The target is a bacterial N-acetyltransferase.

Target sequence: MPYPIHHQEEDSKGAFYVEKLGQRIAEMTYSRTNASMIIIDHTDVDESLRGEGVGRQLLDALVAWARSSGTKVLPLCPFAKAQFGKDASIRDVLV

Starting binder sequence: SSEEREELIREILEIILRLSRDDGEEKEEALRDMEILRDNQRESPYGEEVSRLYEYYKKKVLQ

The two are predicted to dock like this:
């Protein structure tokens, strides 16, 4: 499903997210520890999007942003941790 | 489990804040606290991540 992915950060908290009709229907949230490191703390994908790979799409957007911004990532949320565990191609952003 | 993850993140952020201070003695204490946190999390779902975080800061402090 081709929802654009948005990115917002305020007060050392951030998210990559997808909206439908003004509601966040999927998001991956993080806490910033400093200028160069974040902790992925939560991933939530609405049941209506199950099986469409939206969680991975959020992670891919976060990884692309981390690469371009020089940010290192500590994945504490279970979904993100599992993705890094099975895909070596994105491990370059890991702490 | 969500509450446990949130509490862990708060502990990590507090330790990292102390590691950023310009006080070598406080940095050493904060690094010891990170080591204890790693040991406490060894069998938890977060063990690999906390261990990686500890090794990262251990290198920074020992420089």
């Amino acid at each position: 499903m081709p929802y654009p992915i948005h990115h917002q950060e305020e007060d050392s908290k951030g998210a990559f997210y997808v909206e439908k009709l003004g509601q966040r229907i999927a998001e991956m949230t993080y806490s910033r520890t400093n200028a160069s490191m974040i902790i992925i703390d939560h991933t939530d994908v609405d049941e209506s999007l199950r099986g469409e790979g939206v969680g991975r799409q959020l992670l891919d957007a976060l990884v692309a942003w981390a690469r371009s911004s020089g940010t290192k990532v500590l994945p504490l949320c279970p979904f993100a941790k599992a993705q890094f565990g099975k895909d070596a191609s994105i491990r370059d952003v890991l702490v | 489990s969500s509450e446990e993850r949130e509490e862990l993140i708060r502990e990590i952020l507090e330790i990292i804040l102390r590691l950023s201070r310009d006080d070598g003695e406080e940095k050493e204490e904060a690094l010891r606290d990170m080591e204890i946190l790693r040991d406490n999390q060894r069998e938890s779902p977060y063990g690999e991540e906390v261990s990686r975080l500890y090794e990262y800061y251990k290198k920074k402090v020992l420089q």

All structures and effects on binding described here are predicted by computation, and none is measured.

Q: What does E49Y+Y56I, in the binder's third helix, do to the starting design?

A: The modelled interface deteriorates sharply. Y49 still lies against target L74, P75, L76 and K81, but the salt bridges from binder E49 and E48 to K81 disappear. I56 hardly reaches target V95, where the tyrosine rested. Either swap could be responsible. The starting design remains the parent, the best so far, on which each step builds.

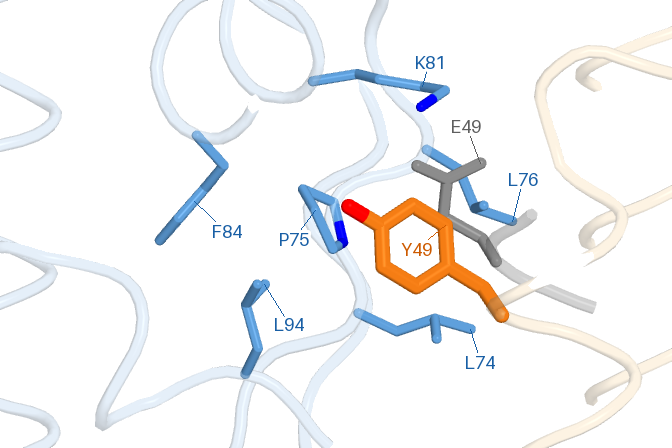
E49Y beside target L74, P75, L76 and K81, with the old side chain gray, the new one orange and target residues blue. Dashes in these pictures mark polar contacts in a single prediction; some don't hold up in repeat predictions, and the text doesn't count them.

Q: How does I15L+E49Q fare?

A: It improves the modelled interface and becomes the parent. Position 15, in the first helix, has no lasting target contact before or after. Neutral Q49 stays against target L74, P75 and L76, although the salt bridges to K81 again vanish. Binder R5, L8 and I12 gain contacts with target C77, L76 and I39, respectively. That packing may outweigh the lost charge pairing, but neither swap can be credited alone.

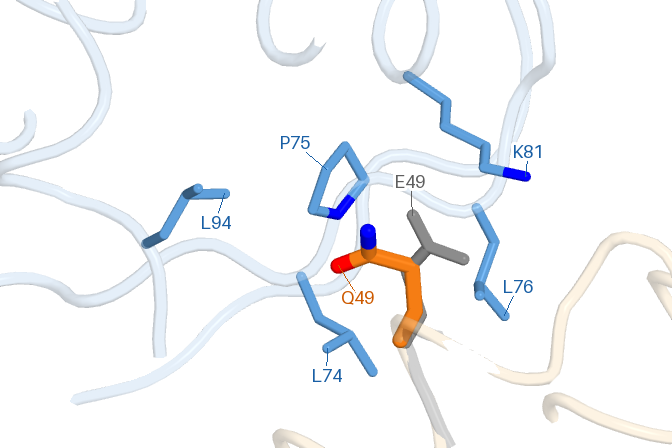
E49Q beside target L74, P75, L76 and K81.

Q: What happens with R52M, in the third helix?

A: The modelled interface deteriorates. Methionine still touches target L94 but cannot supply arginine's hydrogen bond to the V95 backbone, a likely reason for the decline. Binder Q49 gains contact with target K81, while binder R5 and Y57 lose target C77 and M37, respectively.

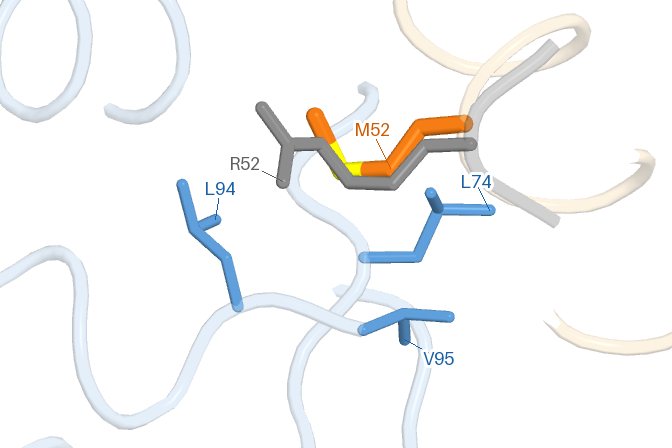
R52M with target L74, L94 and V95.

Q: And R5F, near the start of the first helix?

A: Here the modelled interface deteriorates greatly. Arginine donates a hydrogen bond to the backbone of target D41 and lies along L76 and C77. Phenylalanine touches the same residues but has no side-chain donor. Binder L8 also loses target L76, and binder I9 and I12 lose target I39. New contacts with target S31 and N34 apparently fail to compensate.

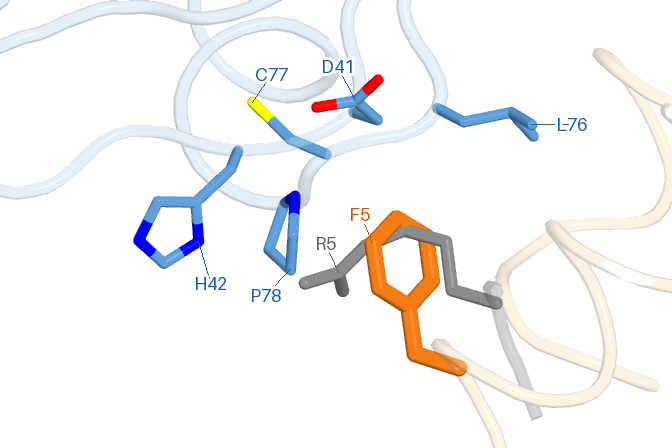
R5F with target D41, L76 and C77.

Q: What comes of placing two rings in the third helix with Q49F+R52H?

A: A large deterioration of the modelled interface follows. F49 keeps glutamine's partners and adds target I39, while H52 gives up target L94 and the V95 hydrogen bond, merely grazing L74. Binder R5 also leaves target D41, L76 and C77 for H42. Disturbing both arginine anchors may explain the result, though the swaps' effects cannot be separated.

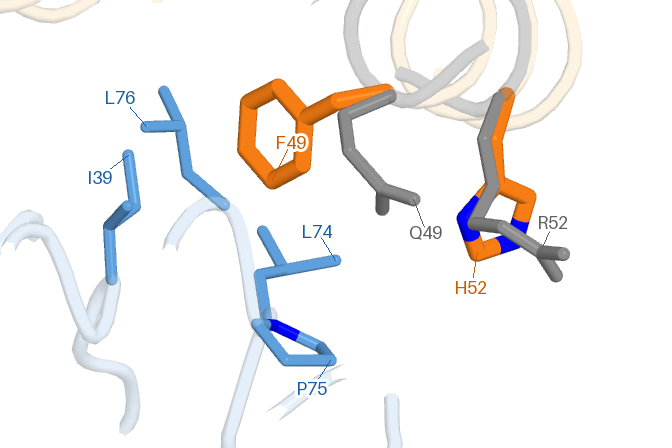
Q49F+R52H near target I39, L74, P75 and L76, with the old binder laid onto the new pose.

Q: R5K keeps the positive charge. What is its effect?

A: The modelled interface deteriorates. Lysine preserves the hydrogen bond to the target D41 backbone but loses L76 and C77. This suggests that arginine, with its longer reach and flat guanidinium group, contributes packing as well as a hydrogen bond.

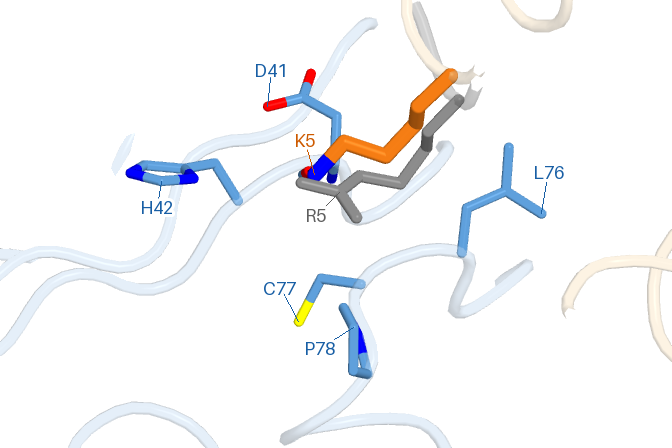
R5K beside target D41, L76 and C77.

Q: What about adding a positive charge with Q49R?

A: The modelled interface deteriorates markedly. R49 retains target L74 and L76 but loses P75, and binder Y56 parts from target M37. A long, charged side chain may sit poorly on this largely nonpolar patch, especially with the positive target K81 nearby.

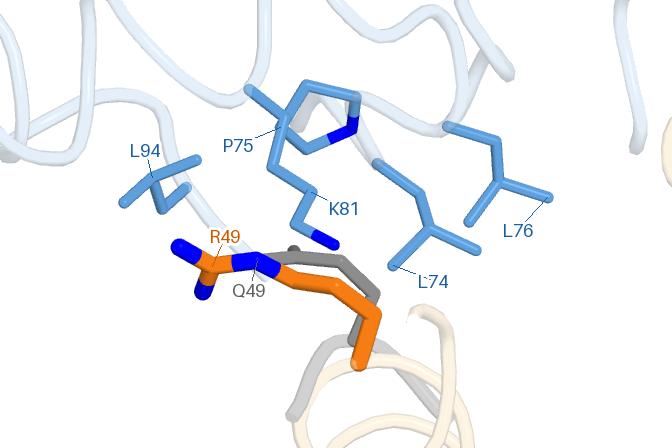
Q49R with target L74, P75, L76 and K81.

Q: Farther along the first helix, what does I16R do?

A: It makes the modelled interface deteriorate steeply. Arginine keeps isoleucine's contact with target T33 and adds a hydrogen bond to its backbone, while binder Y57 loses its bond to target N34. These contacts do not explain so large a decline. One possibility is the cost of partly burying a charge.

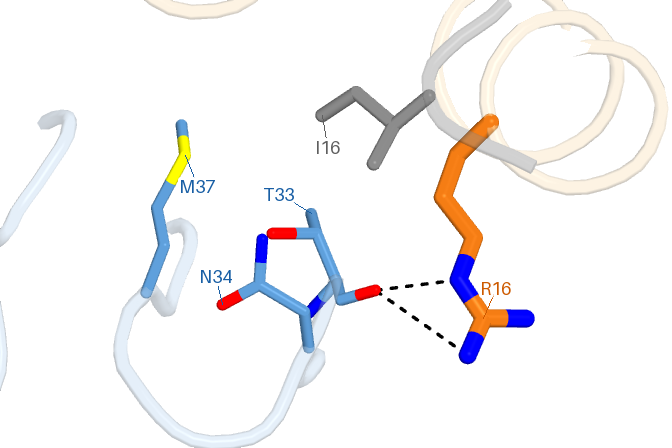
I16R beside target T33, N34 and M37.

Q: What follows when Y57A removes a ring from the third helix?

A: The modelled interface improves, and this design becomes the parent. Tyrosine hydrogen-bonds to target N34 and leans on M37, whereas alanine makes no persistent target contact. Binder Y56 reaches those same residues, which may make Y57 dispensable, but the contacts leave the gain itself unexplained.

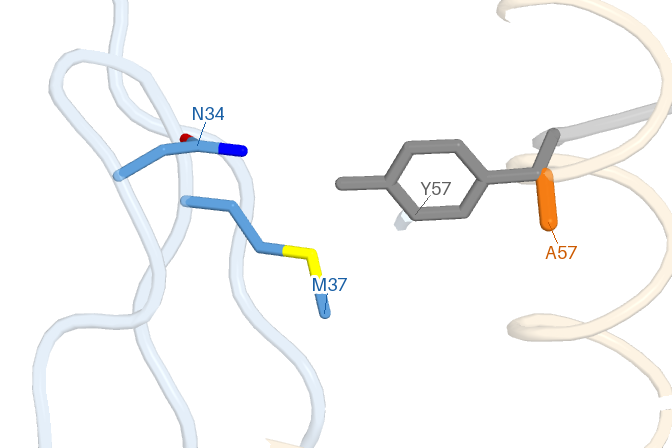
Y57A with target N34 and M37.

Q: How does the new parent respond to I9V, in the first helix?

A: The modelled interface is essentially unchanged, and the swap is not kept. Isoleucine touches target I39, D41 and L76, while valine, one carbon smaller, reaches only I39. The lost contacts seem to matter little, perhaps because binder R5 also covers those target residues.

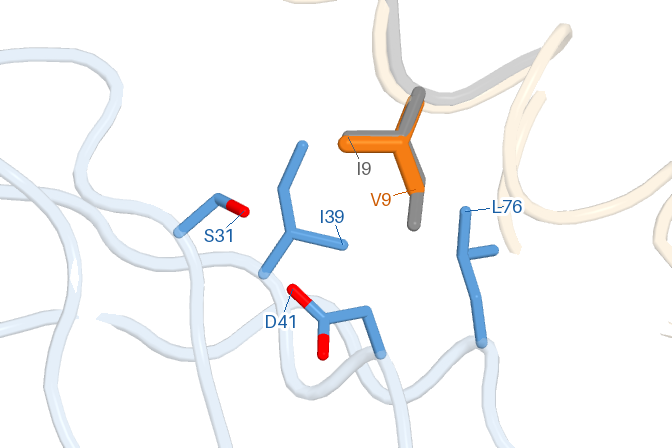
I9V among target S31, I39, D41 and L76.

Q: And if L53A shortens a side chain in the third helix?

A: The modelled interface deteriorates severely. Leucine rests against the hydrophobic target residues M37 and L74. Alanine only brushes L74, probably leaving a gap. Binder L13 picks up target I39, but binder R5 loses target C77.

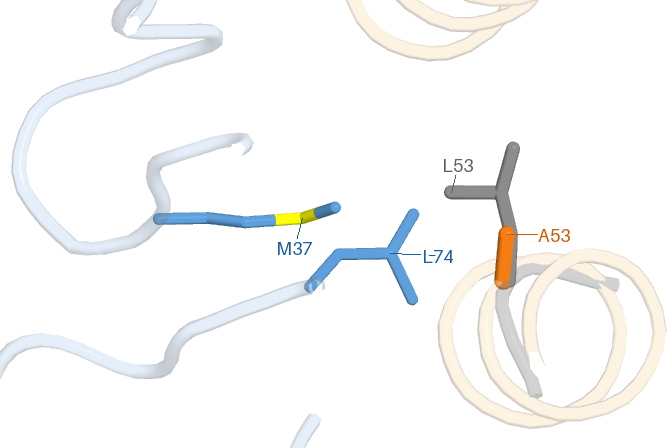
L53A with target M37 and L74.

Q: What about a larger side chain there, L53F?

A: Again the modelled interface deteriorates greatly. Despite its size, phenylalanine makes only glancing contact with target M37 and L74. Together with the alanine step, this suggests that the site selects for shape, and that leucine's branched side chain fits where a flat ring does not.

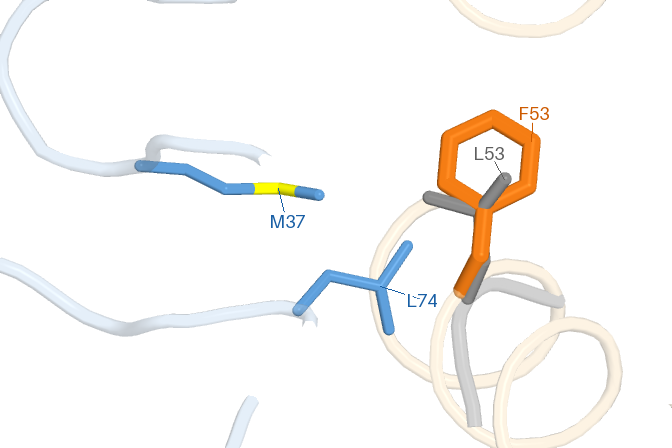
L53F with target M37 and L74.

Q: What results from L13I+Q49S, with a swap in each contacting helix?

A: The modelled interface holds about level, so the parent stays. I13 only skims target S31 and T33, where leucine sits against T33. S49 keeps target L74 and trades packing against P75 and L76 for a hydrogen bond to the P75 backbone. That bond may offset the lost packing, though neither swap is tested alone.

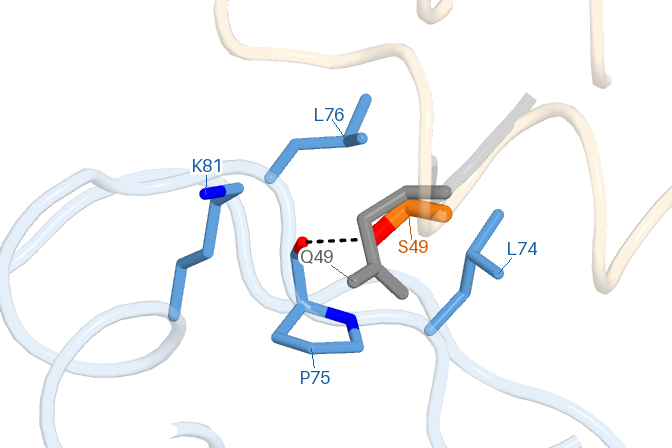
Q49S beside target L74, P75, L76 and K81.

Q: What does reversing a charge with R5D do?

A: The modelled interface deteriorates drastically, and the binder can no longer be placed reliably, so there are no new contacts to read. Aspartate is short and cannot donate arginine's hydrogen bond to the target D41 backbone. Its negative charge may also repel the D41 side chain.

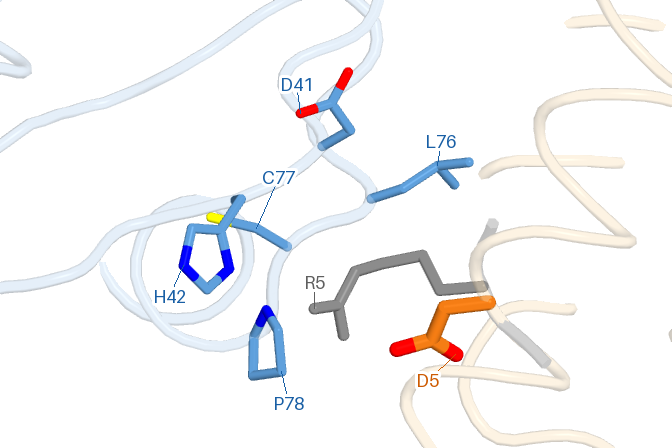
R5D with target D41, H42, L76 and C77.

Q: How does Y56V, in the third helix, turn out?

A: This step brings a large deterioration in the modelled interface. Valine keeps contact with target V95 but loses tyrosine's hydrogen bond to N34 and its packing against M37. The ring and hydroxyl probably span a distance that valine cannot, and this parent has no Y57 to cover those partners.

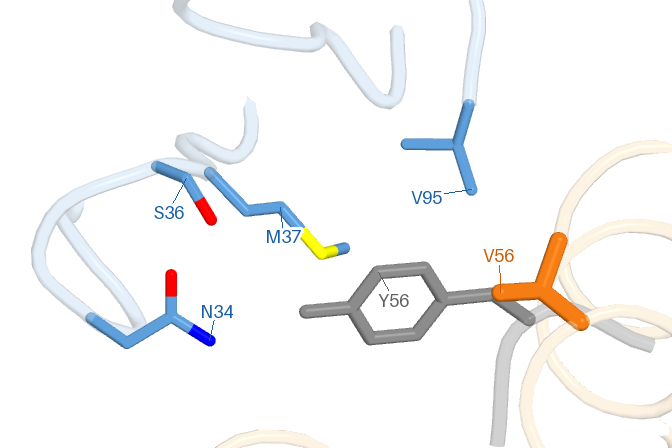
Y56V among target N34, S36, M37 and V95.

Q: What is the effect of E6M+Q49S?

A: The modelled interface deteriorates sharply, with no dependable arrangement of binder on target. In the parent, E6 in the first helix has no stable target contact, while Q49 lies against target L74, P75 and L76. Since Q49S is tolerated alongside L13I, suspicion falls on E6M or the combination, but the contacts cannot settle it.

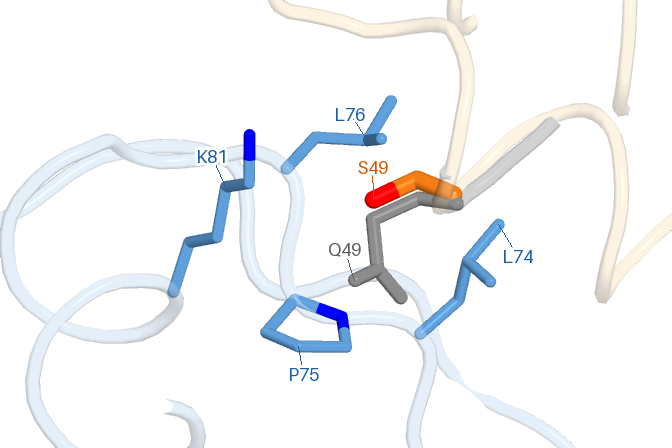
Q49S near target L74, P75, L76 and K81, with the variant laid onto the parent's pose.

The best design overall carries I15L+E49Q+Y57A. Its interface is confidently modelled and greatly improved over the start.

Final binder sequence: SSEEREELIREILELILRLSRDDGEEKEEALRDMEILRDNQRESPYGEQVSRLYEYAKKKVLQ

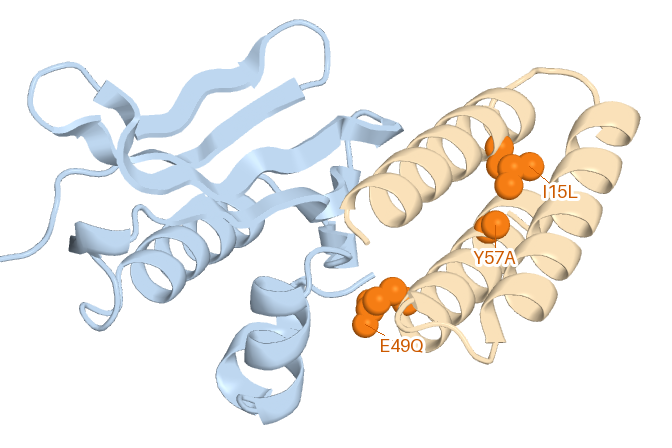
The whole final complex, with the target pale blue, the binder pale orange and the side chains changed by I15L+E49Q+Y57A as orange spheres.

The predictions favor a binder that lays two helices over target M37, I39, L74 and L76 and secures them with hydrogen bonds. In the first helix, they favor arginine at position 5, which bonds to the target D41 backbone while lying along L76 and C77. Aliphatic side chains at binder positions 8, 9, 12, 13 and 16 cover target L76, I39 and T33, with valine tolerated at 9.

In the third helix, they favor a neutral polar residue such as glutamine at 49, arginine at 52 for the target V95 backbone, leucine at 53 against target M37 and L74, and tyrosine at 56 reaching target N34, M37 and V95. Alanine does better than tyrosine at 57, and salt bridges to target K81 appear unnecessary. The predictions argue against replacing either anchoring arginine, introducing arginine at 16 or 49, resizing the side chain at 53, or shrinking the one at 56.